The target is a GCN5-related N-acetyltransferase from Ktedonobacterales.

Target sequence: MTSHHISELEHALAQQNIPEGIVIRAWQEQDFAAIQRLSEAEGWPTPNRRPEDALAGWRNSWPTLVAEVDGEVIGFVRAWSDKHITTYIFELLIAEQWRGHGIGSSLLDACHTLYPHARLEVSSTEHSASFYRRYGFRDLGETFRKSYV

Starting minibinder sequence: MAKVEIKRIYKVKDAEKVKEKFADEMKAFIAKDKDIKNLKMEMEVEDGNIVISLEFEADEEKAEHAIRRAKNAMDDYLDEYLEELLLEEIKVSN

Structure prediction before any mutation:
Amino acid sequence: MTSHHISELEHALAQQNIPEGIVIRAWQEQDFAAIQRLSEAEGWPTPNRRPEDALAGWRNSWPTLVAEVDGEVIGFVRAWSDKHITTYIFELLIAEQWRGHGIGSSLLDACHTLYPHARLEVSSTEHSASFYRRYGFRDLGETFRKSYV
Amino acid sequence: MAKVEIKRIYKVKDAEKVKEKFADEMKAFIAKDKDIKNLKMEMEVEDGNIVISLEFEADEEKAEHAIRRAKNAMDDYLDEYLEELLLEEIKVSN
Repeated sequence: MTSHHISELEHALAQQNIPEGIVIRAWQEQDFAAIQRLSEAEGWPTPNRRPEDALAGWRNSWPTLVAEVDGEVIGFVRAWSDKHITTYIFELLIAEQWRGHGIGSSLLDACHTLYPHARLEVSSTEHSASFYRRYGFRDLGETFRKSYV
Repeated sequence: MAKVEIKRIYKVKDAEKVKEKFADEMKAFIAKDKDIKNLKMEMEVEDGNIVISLEFEADEEKAEHAIRRAKNAMDDYLDEYLEELLLEEIKVSN
């Protein structure tokens, strides 16, 4: 995380309405334990099963943001942006009890406002597709993944 | 209380290795879910594919969330070997 990124984020956040009681900020390395906890609760074992790889992924990504309520991390977004054409959302997760409070939209708004000329893209599961459609994403059709062992 | 039954067939690289490597670990992870009760789960190799059959009980208001998390875990554990989800059948009965 660079000081330039933090300044860009502070400027972007100043331009948006964040729900009362919610703090959005850049990810810090001490947040990784919260990412592991939230991921496990959602049924995503990888950050706990492969912690060095997941942590390295976070270190090599930007925008990387967390949402806090009362000092507790309750949501996050990990993305890559070329800052000009595309911001790819790799992971967006809000703790189940905090869904429906505008937090996911606020994280996406921050990613957009950081680099407003870039489009937002995401690979969605069937369970998250309605959220992305309500936010304003259009369906691009098929998504493909090739896994390597 | 609802009863949930899920069957998935995955085309994977090296199905026998996948079963050996992940069957027990995946079951243990899914069984820890706060909303999943009485989990029964089997992973078998059929025609070079992974067949996962699981069933569990969940409170009716929690079943959809428990199903989502179980599906997340199955996909995530298999991801490195996964080539295609060939079949998914989900049955929820009260």

Every structure and outcome here comes from computation, not from experiment.

## A73I

The first variant, A73I in the binder's second helix, is predicted to be severely damaging. Ala73 makes a backbone-to-backbone hydrogen bond with the target's Gly43, and with isoleucine there the binder cannot be placed reliably. Backbones this close probably leave no room for a branched side chain. The starting design remains the running best.

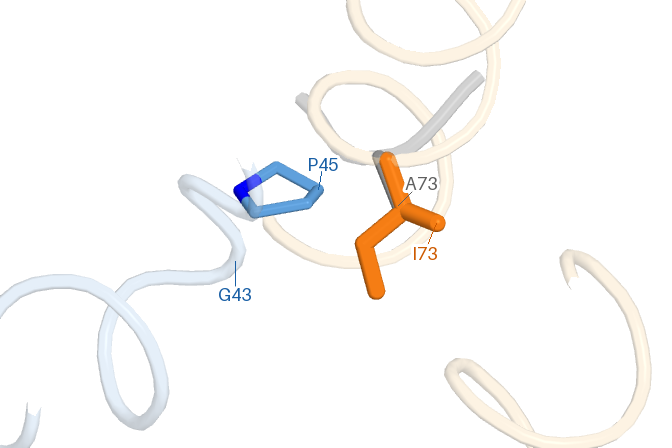
A73I beside the target's Gly43 and Pro45, with the old side chain in gray, the new one in orange and target residues in blue. These views use one predicted model apiece and draw its polar contacts as dashes; the text counts only contacts that most of the models share.

## D76E

One turn along the helix, D76E is predicted to be tolerated, with no real gain. Asp76 rests against the target's Pro45 and hydrogen-bonds to Thr46. The longer glutamate keeps both contacts and also reaches the target's Trp44 and the Thr46 backbone. The extra contacts bring no advantage, so aspartate stays.

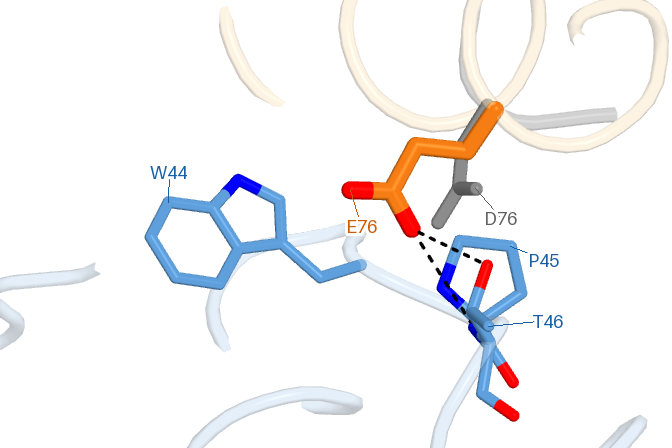
D76E with the target's Trp44, Pro45 and Thr46.

## D76S

Shortening the same residue with D76S is predicted to be neutral. Serine still touches the target's Pro45 but loses the Thr46 hydrogen bond, and elsewhere the binder's Lys34 loses its salt bridge to the target's Glu96. Neither link seems essential here. The mutation is not kept.

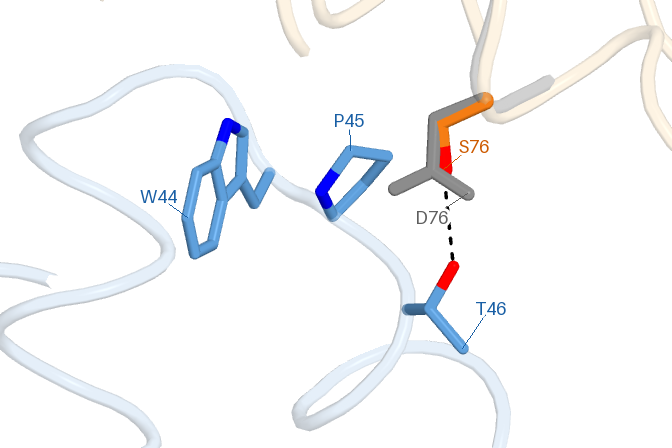
D76S next to the target's Trp44, Pro45 and Thr46.

## Y81F

Y81F, further down the second helix, is predicted to make little difference. Either ring lies against the target's Val149, suggesting that this hydrophobic contact has no need of the hydroxyl. The running best retains tyrosine.

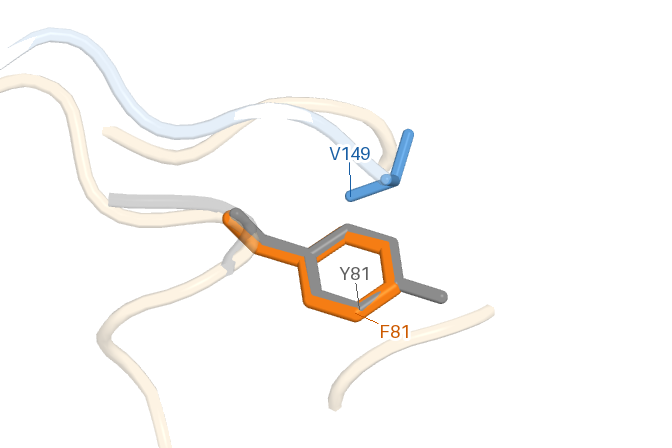
Y81F and the target's Val149.

## A23P

In the first helix, A23P is predicted to be tolerated. Proline often disturbs helices, but no cost shows here, and neither residue makes lasting contact with the target. With nothing gained, alanine stays.

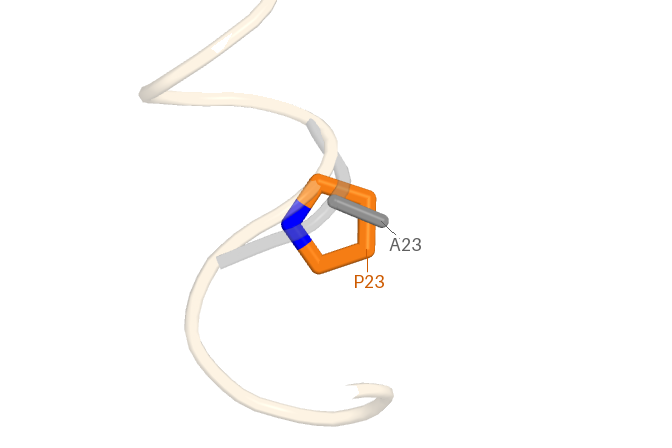
A23P, with no target residue near enough to draw.

## F29Y/R68N

The pair F29Y/R68N is predicted to be highly damaging. In the running best, the first helix's Phe29 covers the target's Glu40, Gly43 and Pro45. The second helix's Arg68 forms a salt bridge with the target's Glu42, touches His127 and sits near the like-charged Arg99. The variant has no dependable docked structure and is dropped. A crowded hydroxyl or the lost charge pair could be responsible, but the two mutations cannot be separated.

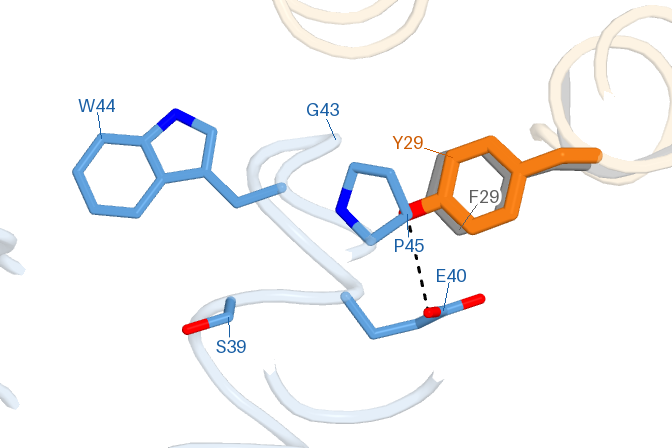
F29Y among the target's Ser39, Glu40, Gly43, Trp44 and Pro45.

## Y77I

Y77I is predicted to be damaging. The binder's Tyr77 lays its ring against the target's Pro45 and Arg49, and after the swap the binding arrangement becomes uncertain. Flat aromatic faces suit both proline and arginine, and a shorter, branched isoleucine is probably a poor substitute. Tyrosine stays.

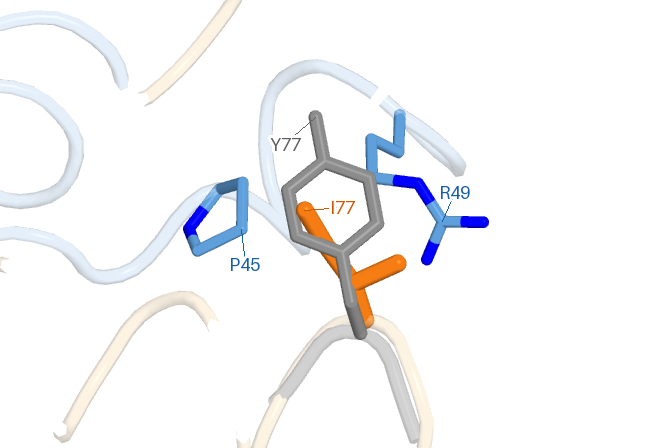
Y77I with the target's Pro45 and Arg49.

## D76F

Back at binder position 76, the prediction for D76F is damaging. Phenylalanine's side chain cannot replace aspartate's hydrogen bond to the target's Thr46, and no convincing complex emerges. Serine loses that bond without harm, so the ring's bulk or hydrophobicity is the likelier problem. The running best is unchanged.

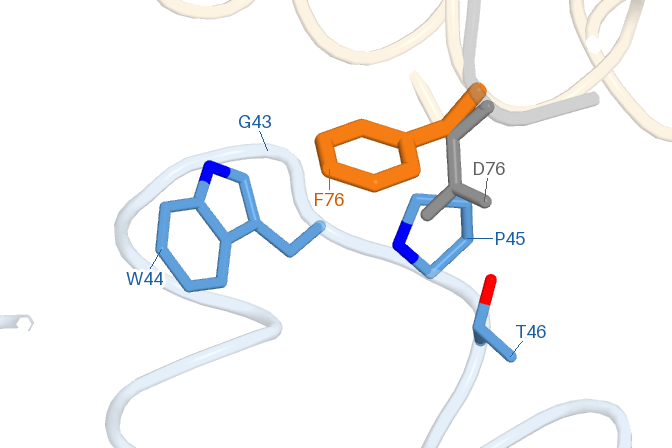
D76F beside the target's Gly43, Trp44, Pro45 and Thr46.

## F29I

On its own, F29I is predicted to do severe damage and is discarded. Without the ring that spans the target's Glu40, Gly43 and Pro45, the binder finds no well-defined position. Glycine leaves the target's backbone exposed, and a broad, flat side chain may cover it in a way that isoleucine cannot, although both are hydrophobic.

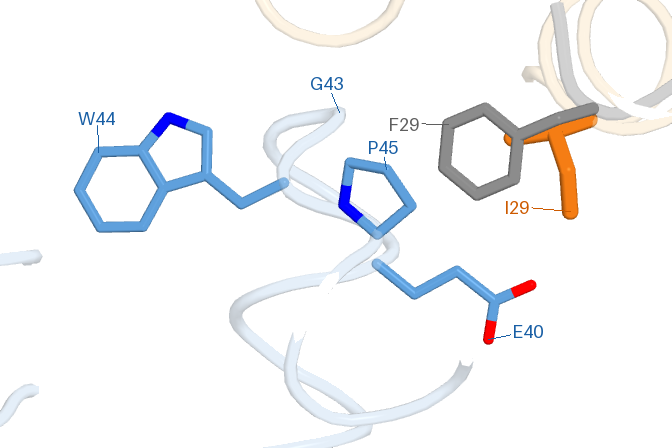
F29I with the target's Glu40, Gly43, Trp44 and Pro45.

## E25Q

Removing a charge from the first helix with E25Q is predicted to be neutral. Glutamate and glutamine both only graze the target's Arg49, so the charge seems to contribute little. The binder keeps Glu25.

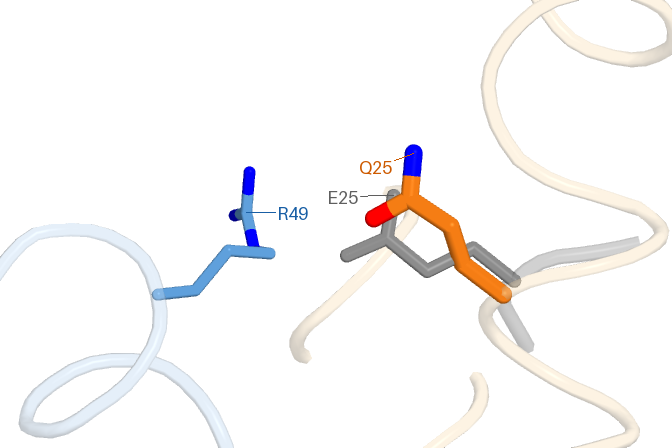
E25Q near the target's Arg49.

## E80D

E80D, late in the second helix, is predicted to be tolerated without benefit. The shorter acid preserves the salt bridge to the target's Arg50 and adds contact with Val149. Either length apparently delivers the charge well enough, and the starting design is still the running best.

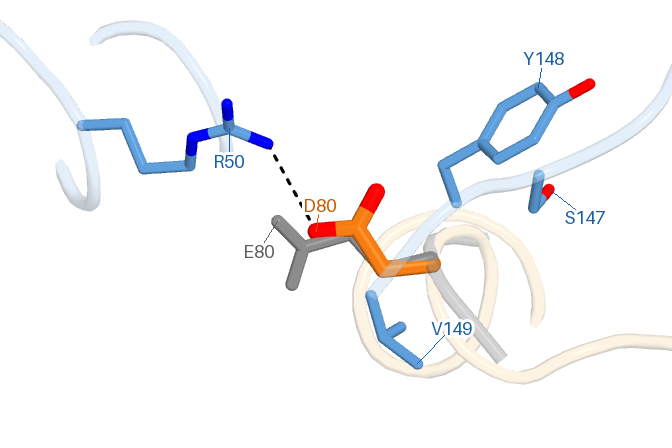
E80D with the target's Arg50, Ser147, Tyr148 and Val149.

## D76Q

The mutation D76Q is predicted to be advantageous. Glutamine keeps aspartate's contact with the target's Pro45 and its hydrogen bond to Thr46, while extending to Trp44. The binder's Glu80 also gains a salt bridge to the target's Arg49.

Glutamate reaches Trp44 too, without benefit, so length alone does not explain the result. The neutral amide may suit this loop better, or the neighboring salt bridge may supply the gain. This variant becomes the running best.

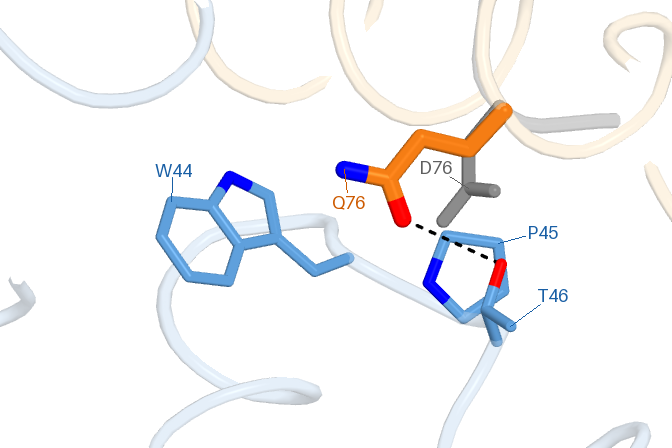
D76Q against the target's Trp44, Pro45 and Thr46.

## F22I/F29S

Added to that design, F22I/F29S is predicted to be very damaging. The binder's Phe22 only brushes the target's Arg49, whereas its Phe29 covers the patch around the target's Gly43. The variant cannot be docked with any certainty and is set aside. Losing the Phe29 ring is the natural suspect given F29I, though the change at position 22 may contribute.

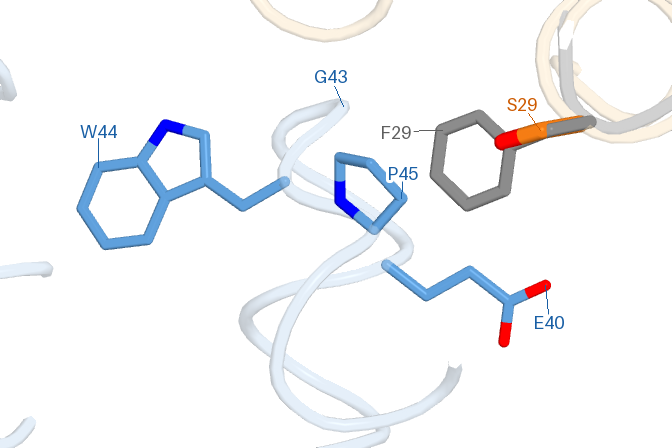
F29S, laid onto the earlier design's pose, with the target's Glu40, Gly43, Trp44 and Pro45.

## R68Y

In the second helix, R68Y is predicted to be advantageous. Arginine pairs with the target's Glu42 but brings its positive charge close to the target's Arg99. Tyrosine instead hydrogen-bonds to Glu42 and settles against both it and the target's His127. Elsewhere, the binder's Asp35 no longer sits close to the like-charged Glu96 of the target. Less repulsion and better packing plausibly outweigh the lost salt bridge. R68Y joins D76Q in the running best.

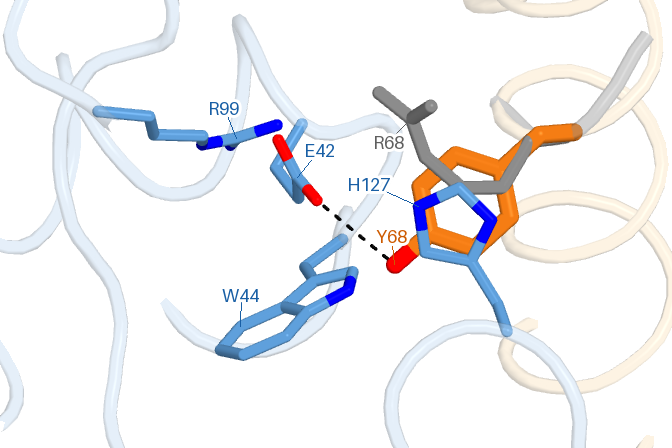
R68Y among the target's Glu42, Trp44, Arg99 and His127.

## K62R/H65N

Near the start of the second helix, K62R/H65N comes out as advantageous in the prediction. The binder's Lys62 has no consistent partner, while arginine there forms a salt bridge with the target's Glu96. At binder position 65, asparagine maintains histidine's hydrogen bond to that same glutamate. The new salt bridge is a plausible reason for the gain, but neither mutation is tested alone. Both are carried forward.

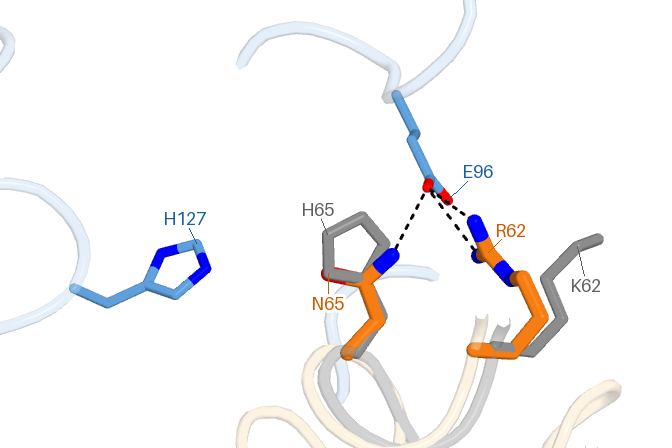
K62R/H65N with the target's Glu96 and His127.

## What the target wants

The best design overall carries K62R/H65N/R68Y/D76Q. It is predicted to be far better than the start, with a confidently modelled interface.

Final sequence: MAKVEIKRIYKVKDAEKVKEKFADEMKAFIAKDKDIKNLKMEMEVEDGNIVISLEFEADEERAENAIYRAKNAMDQYLDEYLEELLLEEIKVSN

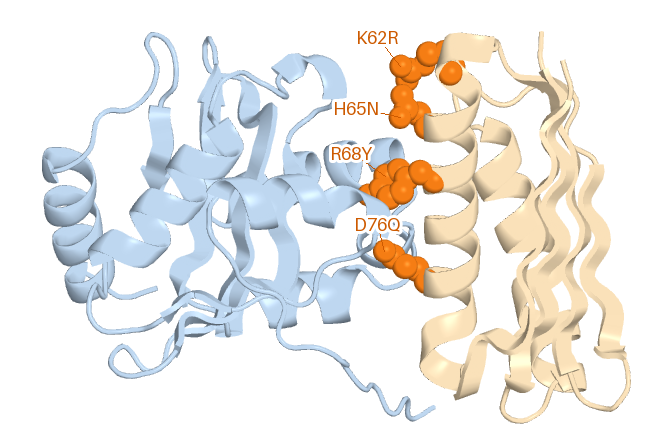
The whole final complex, with the target in pale blue, the binder in pale orange and the side chains that differ from the start as orange spheres.

The predictions favor a close fit around the target's loop from Gly43 to Thr46. On the binder, that means phenylalanine at 29, tyrosine at 77 and a small alanine at 73, alongside Asn72, which touches the loop but is never varied. At 76, neutral, polar glutamine does best of the residues tried.

Around this center, they favor complementary polar groups. The binder's Lys34, Arg62, Asn65 and Arg69 gather at the target's Glu96, and its Lys32 meets the target's Glu40. Binder acids at 79 and 80 pair with the target's arginines, the first with Arg145 and the second with Arg49 and Arg50. At binder position 68, near the target's Arg99, uncharged tyrosine is preferred to arginine, while position 81 accepts either tyrosine or phenylalanine.

The changes to avoid, by these predictions, are trading the binder's rings at 29 or 77 for smaller side chains, adding branched bulk at 73 and putting a large hydrophobic ring at 76.